Side-chain changes in a minibinder against a CheW-like protein

The target is a CheW-like domain-containing protein from Pseudomonadota, and the sequence used here may be a single domain of it. Its binding site combines nonpolar strand residues, a short helical stretch and neighboring loops, with several acidic and basic side chains among them.

Target sequence: MSETEVRSVMVPLTGIEILVPNATVAEVVGYTDPEPIPDAVDWVLGTILWHGWQVPVISYSRLIEEASEEDMRGARMCILKTLIDTERMPYMAILSQGHPKLTTITEVNLEEIPADSNPIAVAGRVEVDGREAIIPDLDRLGHLVAHAAFGALPLTS

Starting minibinder, 87 residues: NIDEDNITEEQYREIKREYGRLKILLALAIEDYRYEKLAEYLAKYLGETNPYGDPSISLESLLADVIALAKRHAYLIELQRKYKAQQ

Folding the sequences together gives this model.
Amino acid sequence: MSETEVRSVMVPLTGIEILVPNATVAEVVGYTDPEPIPDAVDWVLGTILWHGWQVPVISYSRLIEEASEEDMRGARMCILKTLIDTERMPYMAILSQGHPKLTTITEVNLEEIPADSNPIAVAGRVEVDGREAIIPDLDRLGHLVAHAAFGALPLTS
Amino acid sequence: NIDEDNITEEQYREIKREYGRLKILLALAIEDYRYEKLAEYLAKYLGETNPYGDPSISLESLLADVIALAKRHAYLIELQRKYKAQQ
Repeated sequence: MSETEVRSVMVPLTGIEILVPNATVAEVVGYTDPEPIPDAVDWVLGTILWHGWQVPVISYSRLIEEASEEDMRGARMCILKTLIDTERMPYMAILSQGHPKLTTITEVNLEEIPADSNPIAVAGRVEVDGREAIIPDLDRLGHLVAHAAFGALPLTS
Repeated sequence: NIDEDNITEEQYREIKREYGRLKILLALAIEDYRYEKLAEYLAKYLGETNPYGDPSISLESLLADVIALAKRHAYLIELQRKYKAQQ
């Protein structure tokens, strides 16, 4: 039968929305100012302490060049699980501009927006119930965040 | 329902559109499974309420969904190849 449903989350960001699978979201929390990381790139906002973990907070909109600034009033942080560098970074947080919404994806509410290529950390673009969303490349995003927040791992010695 | 030896151009366009949707659904389902599977592994070591996992979700059911989507995805690839071979 063709009625498979995939539980996902639509996350409102500055200028865009992203779509992530439900299982990737650990928690949504209210915005608190991250502890700055010296000399970090502008899309790394800093770190927060969350359940004993030092969690990098990023602006995905800045990373993919869809925004240069965000309004922090009413902002949230969407804590995502990572599969990359889990010893240092089991979680990462994406700044969101409102409350993420659980959205069930099916064959009837989804259309692909085809592209010849995608920017770094973008896996694709879709319309969901007529609303455009970006699907992040979560593995690439995890690598970029770990490097930007915690530095390159030294080669063995 | 589709005559695989006589796929029309209209049918081919519909197959391509369905293939595009199914590609996205399969990718989402695979990620859903990957992350939930990791949560099962980590629950043993964290020893507490694990923010990774959702106990209302069956890993067996998620995997079944992935397999079902993958079978349909492969069939749509086959149909596209058959149409191109007819051209």

Every structure and binding effect described here is a computed prediction, and nothing has been measured.

In the starting model, the binder's first helix runs from target Glu111 and Glu112, past Ile105 and Pro21, to Lys81 and Leu83. The binder loop that follows reaches target Tyr91 and Arg7, and the second helix meets the target's N-terminal segment. All substitutions are in the binder. Each variant is built on and compared with the baseline, the best design so far.

The first variant combines L22F in the first helix with N50S and G53D in the loop, and predicted affinity rises sharply. Phe22 rests against target Glu107, which leucine only grazes. Ser50 hydrogen-bonds to the backbone of target Val25 and Ala26, where asparagine has no steady contact, and Asp53 forms a salt bridge with target Lys81 as binder Tyr52 leaves that lysine. Better anchoring of the loop is a plausible explanation, though no substitution can be credited alone. All three carry forward as the baseline.

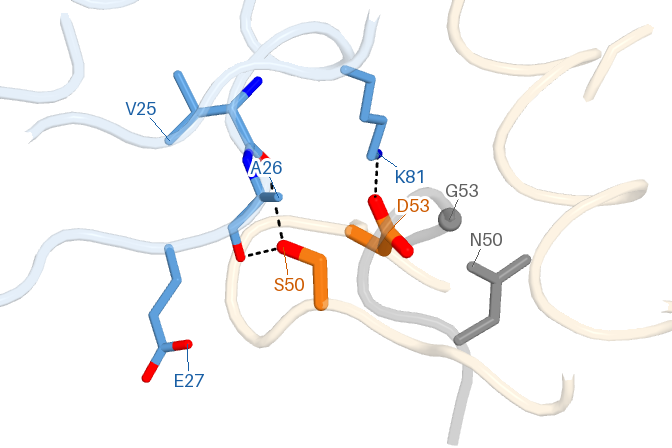
N50S and G53D near target Val25, Ala26 and Lys81, with the old binder laid onto the new pose, old side chains gray, new ones orange and target residues blue. Dashes in these pictures mark polar contacts in a single prediction; the text counts only contacts that most of the models share.

Y35H, in the first helix, is predicted to destabilize the complex greatly. Tyrosine lies against target Ala23, Thr24, Lys81, Thr82, Leu83 and Leu138. Histidine gains a hydrogen bond to the Lys81 backbone but no longer reaches Thr82 or Leu138, and binder Leu38 and Leu42 lose touch with Lys81. The smaller, more polar ring probably fills this patch too poorly for a hydrogen bond to compensate.

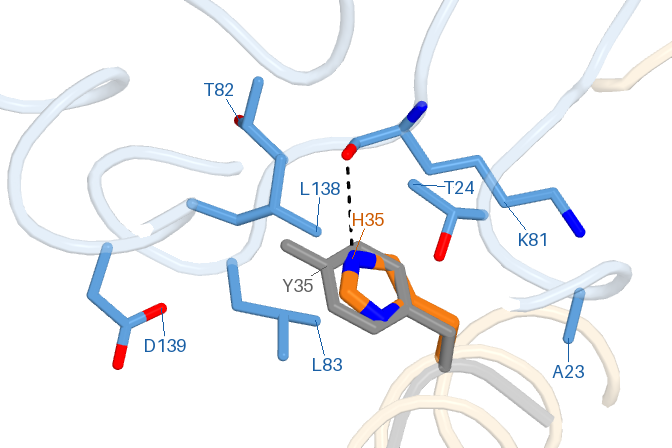
Y35H among target Ala23, Thr24, Lys81, Thr82, Leu83 and Leu138.

With R17K, L28N and R72Y, the design is predicted to bind far worse. In the baseline, binder Leu28 sits among target Val6, Leu19, Pro21, Ile105 and Ile135, while binder Arg17 and Arg72 pair with target Glu111 and Glu107, respectively. The variant cannot be placed reliably, so its contacts are unknown. A polar amide would suit that nonpolar patch badly, but replacing the arginines may also contribute.

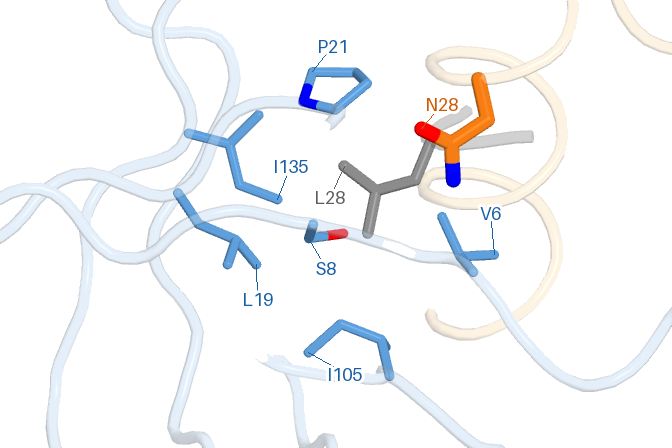
L28N with target Val6, Leu19, Pro21, Ile105 and Ile135.

Predicted affinity falls steeply with A29L, E31L and Y52H. The helix changes look harmless: Leu29 gains contact with target Thr4 and Val6, and Leu31 stays on target Pro21 while removing a negative charge near target Asp139. In the loop, however, His52 gives up tyrosine's contacts with target Val25 and Val28 and its backbone hydrogen bond to target Asn22. That loss is a likely contributor, although it is not isolated here.

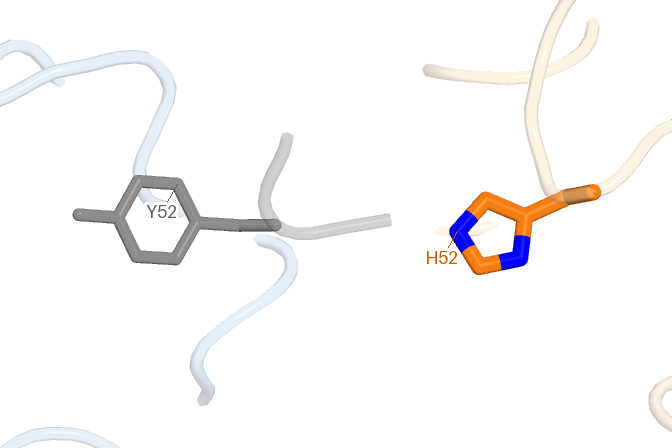
Y52H, with the old binder laid onto the new pose and no target residue close enough to draw.

Together, R34V, Y35F and D65A are predicted to impair binding severely. Val34 cannot keep arginine's salt bridge to target Asp139 and only brushes target Leu83. Phe35, lacking the hydroxyl, retains tyrosine's neighbors except target Leu138, and Ala65 in the second helix nearly loses target Thr4. The cost may be spread across these shortened side chains.

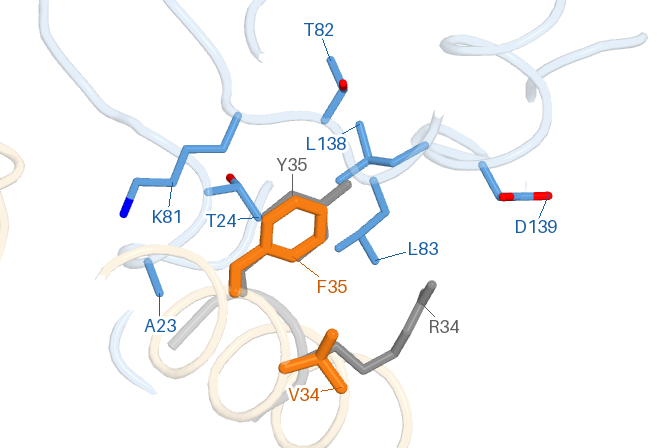
Y35F and R34V near target Lys81, Leu83, Leu138 and Asp139.

The variant carrying L25N, R34M and A39E is predicted to bind much worse, and no dependable bound arrangement emerges. Baseline Leu25 covers target Ile105, Thr106, Glu107 and Leu110, a partly nonpolar surface that asparagine probably suits less well. Met34 lacks the charge to pair with target Asp139. Position 39 lies near target Lys81, but an acid there does not rescue the combination.

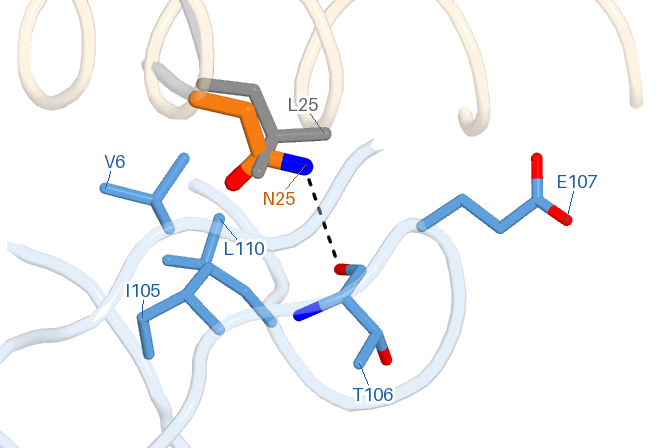
L25N with target Ile105, Thr106, Glu107 and Leu110.

G20K, R21S and P51M are predicted to destabilize the complex. Binder positions 20 and 51 make only glancing contact before and after. Arg21 extends along target Glu107, Leu110 and Glu111 and forms a salt bridge with Glu111, whereas serine offers just a hydrogen bond to the Leu110 backbone. The salt bridges of binder Arg17 and Lys23 also disappear, suggesting a looser hold on this acidic region.

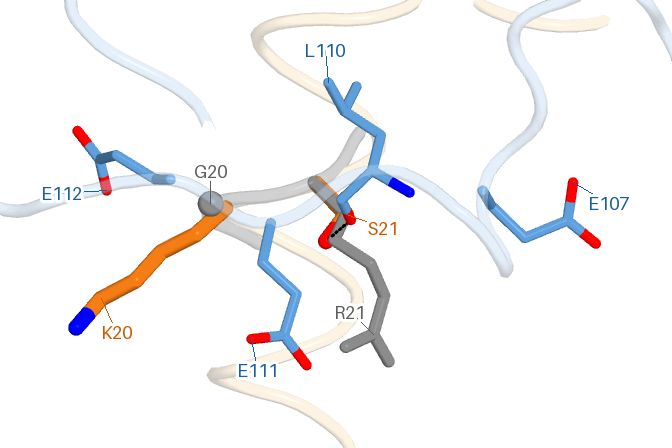
R21S and G20K beside target Glu107, Leu110, Glu111 and Glu112.

Combining L25Y, Y41F and Y52H makes predicted affinity fall a long way. The binder's placement is too uncertain to read new contacts. Binder Tyr41 has no steady partner in the baseline, so suspicion falls on the other substitutions: tyrosine may be too bulky for leucine's place beside target Ile105 and Leu110, and His52 may again release the loop.

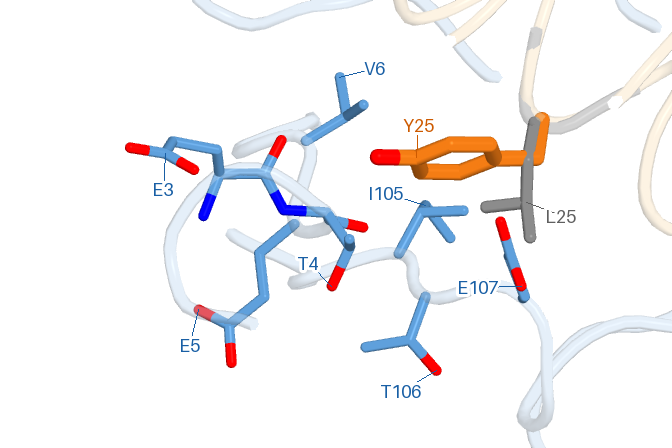
L25Y near target Thr4, Val6, Ile105, Thr106 and Glu107.

Y52T alone is predicted to impair binding. Threonine only skims target Arg7 and Asn22, abandoning tyrosine's contacts with target Val25 and Val28. Binder Glu48 also loses its hydrogen bond to target Tyr91, and binder Ser50 its hold on target Ala26. The large ring therefore seems both to cover nonpolar surface and to position the rest of the loop.

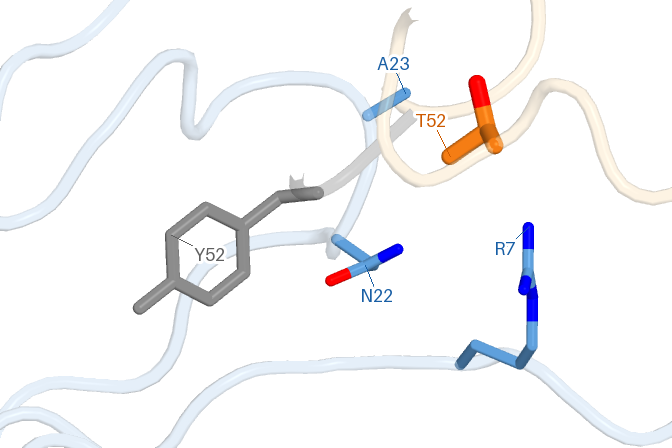
Y52T near target Arg7, Asn22 and Ala23, with the old binder laid onto the new pose.

With R21K, Y41N and D53E, predicted affinity falls. Lys21 preserves most of arginine's interactions, including the salt bridge to target Glu111, and binder position 41 still makes no steady contact. Glu53 loses aspartate's salt bridge to target Lys81, from which binder Leu38 and Leu42 also separate. Keeping a charge need not keep its interaction, perhaps because the extra methylene misplaces the carboxylate, though the penalty cannot be assigned to Glu53 alone.

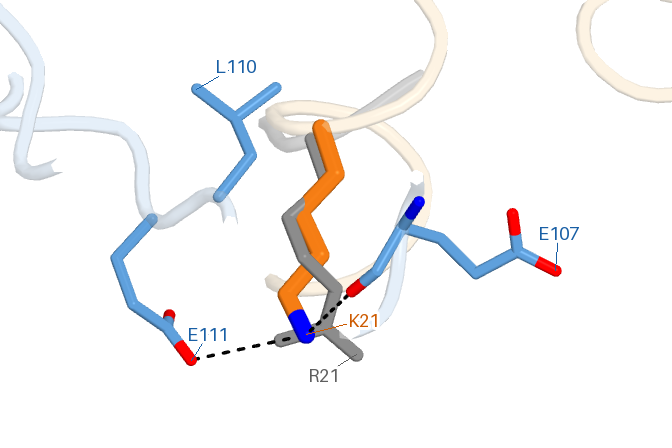
R21K beside target Glu107, Leu110 and Glu111.

S50N, Y52F and R72Y are predicted to destabilize the complex substantially. Returning to Asn50 removes serine's hydrogen bonds to the backbone of target Val25 and Ala26. Phe52 shifts from target Val25 and Val28 to Val9 and Leu102, and Tyr72 trades a salt bridge with target Glu107 for contact with target Met1. The new packing apparently does not repay the lost polar anchors.

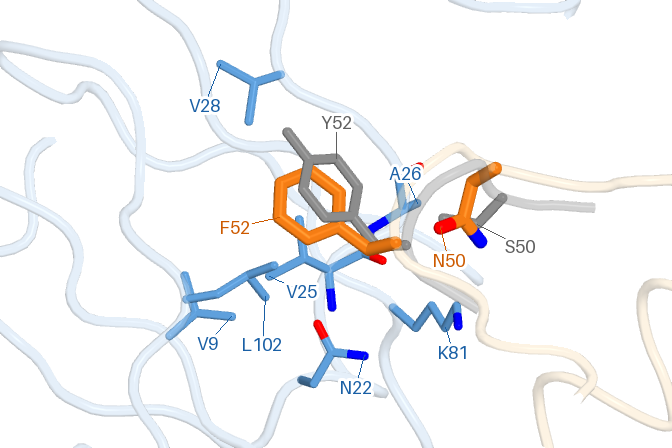
Y52F and S50N with target Val9, Val25, Ala26, Val28 and Leu102.

A variant with K23D, L25M and E48S is predicted to bind worse. Reversing the charge at binder position 23 ends its salt bridge to target Glu112. Met25 gains target Val6 but loses Ile105, and Ser48 drops glutamate's hydrogen bonds to target Trp53 and Tyr91. Binder Asp53 also parts from target Lys81, so helix and loop may both contribute.

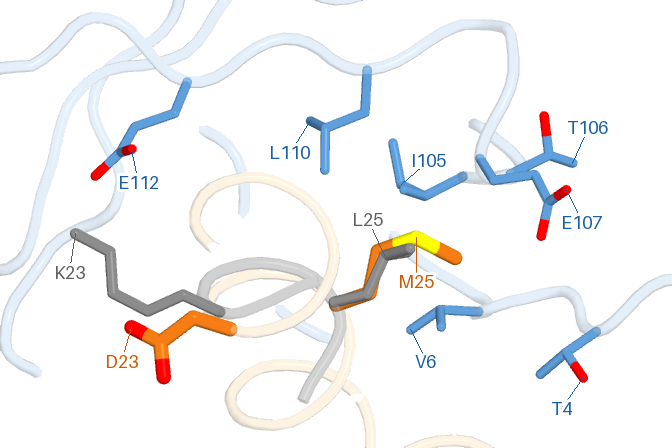
L25M and K23D near target Val6, Ile105, Leu110 and Glu112.

G20N, R21Y and Y35Q are predicted to impair binding heavily, leaving no trustworthy model of the complex. Tyr21 cannot supply arginine's positive charge to target Glu111, and Gln35 has no ring to lay against target Ala23 and Leu83. Either could matter, and the effect of Asn20, near target Glu112, cannot be separated from theirs.

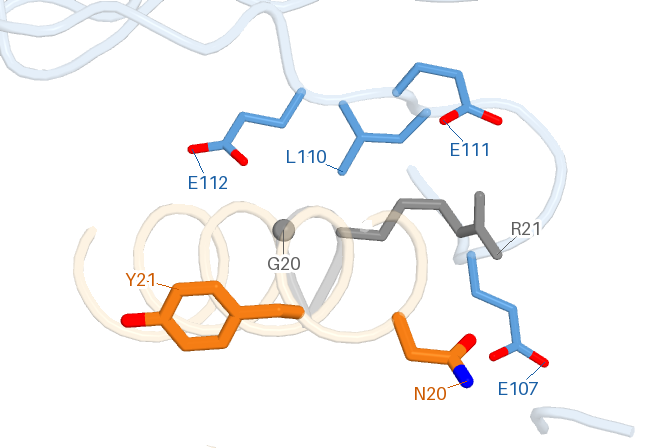
R21Y and G20N near target Glu107, Leu110, Glu111 and Glu112, with the variant laid onto the baseline pose.

D32Q, in the first helix, is predicted to improve binding. Aspartate touches target Pro21 and hydrogen-bonds to the backbone of target Ala23. Glutamine gives up that bond, keeps Pro21 and reaches target Val6. A longer, neutral side chain plausibly suits these nonpolar neighbors, since shielding a charge from water is costly. Gln32 joins the baseline.

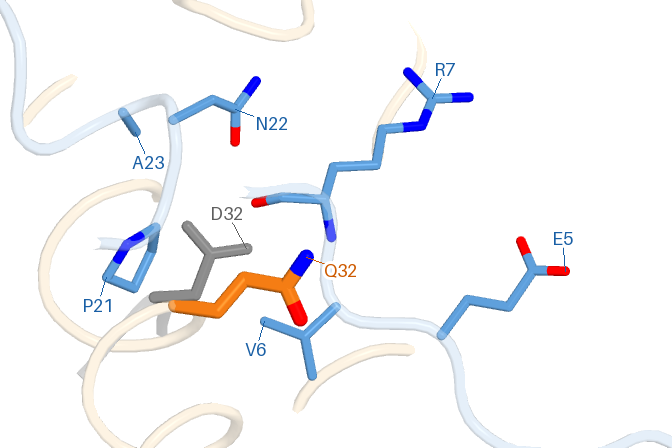
D32Q among target Val6, Pro21, Asn22 and Ala23.

Predicted affinity falls drastically with A29P. Alanine only grazes target Val6, so there is little direct contact to lose, yet the variant has no reliable position on the target. Proline lacks the backbone amide hydrogen that a helix needs, and probably distorts the one carrying much of the interface.

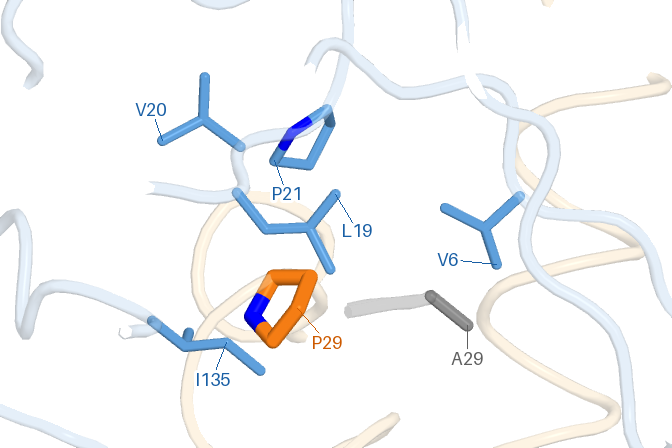
A29P near target Val6, Leu19 and Pro21, with the variant laid onto the baseline pose.

R21M, A29V and D54P together are predicted to destabilize the complex. Met21 still lies on target Glu107 and Leu110, but loses arginine's hydrogen bonds to their backbones and its salt bridge to target Glu111. Pro54 removes the loop's salt bridge to target Arg7, while Val29 remains marginal to the interface. Lost charge pairing is a reasonable explanation.

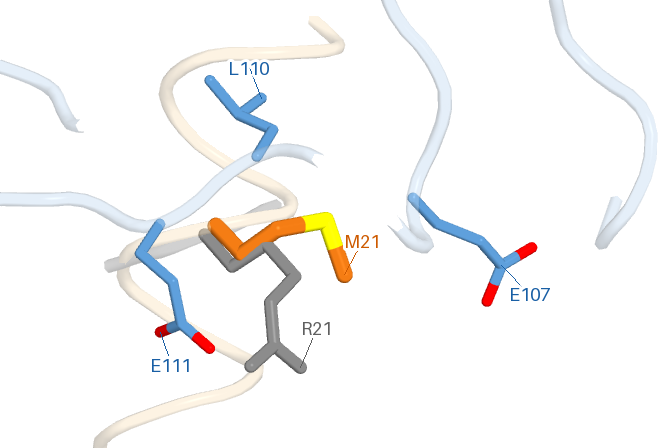
R21M beside target Glu107, Leu110 and Glu111.

A27I leaves predicted affinity about the same. Alanine has no steady contact at this first-helix position, and isoleucine only just reaches target Ala123 and Ile135, probably burying too little surface to help. The baseline keeps Ala27.

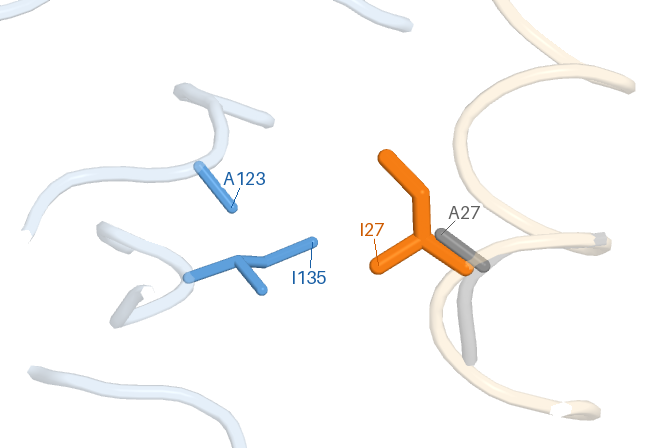
A27I near target Ala123 and Ile135.

With K37Q, the design is predicted to bind about as well as the baseline. Neither side chain engages the target steadily from this first-helix position, which fits the lack of effect. Lys37 is retained.

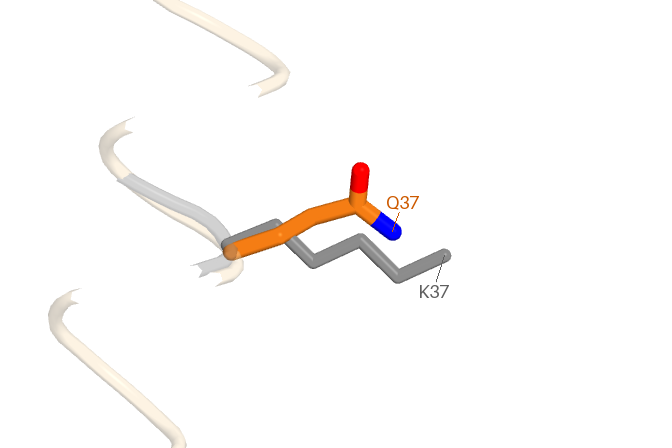
K37Q, with no target residue close enough to draw.

The best design overall carries L22F, D32Q, N50S and G53D, and is predicted to bind far better than the start, with a confidently modelled interface.

Final sequence: NIDEDNITEEQYREIKREYGRFKILLALAIEQYRYEKLAEYLAKYLGETSPYDDPSISLESLLADVIALAKRHAYLIELQRKYKAQQ

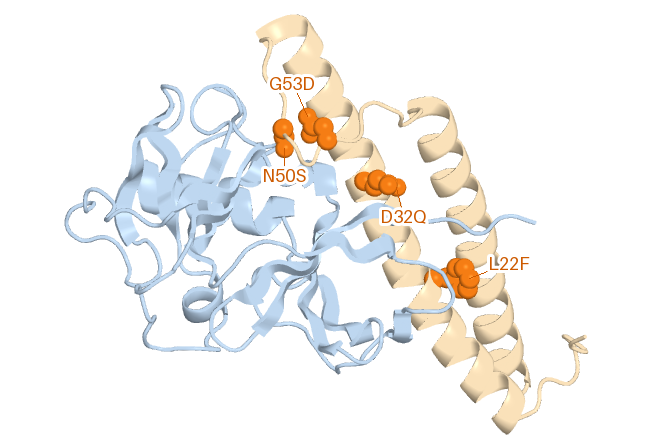
The whole final complex, with the target pale blue, the binder pale orange and side chains that differ from the start as orange spheres.

Against this target, the predictions favor an unbroken first helix with aliphatic side chains at binder positions 24, 25 and 28, covering target Pro21, Ile105, Leu110 and Ile135. Single substitutions give the clearest support to tyrosine at binder positions 35 and 52, and to glutamine over aspartate at 32.

Evidence from combined substitutions is less direct. It favors Phe22 and positive binder residues at 17, 21, 23, 34 and 72 facing the target's acidic side chains. In the binder loop, it favors Glu48 by target Tyr91, a small serine at 50 against the target backbone, and aspartates at 53 and 54 opposite target Lys81 and Arg7. Binder positions 27 and 37 tolerate the changes tried. The predictions argue against proline within the first helix and smaller replacements for either interface tyrosine, and, less certainly, against polar residues at 25 or 28 and changes that break the surrounding salt bridges.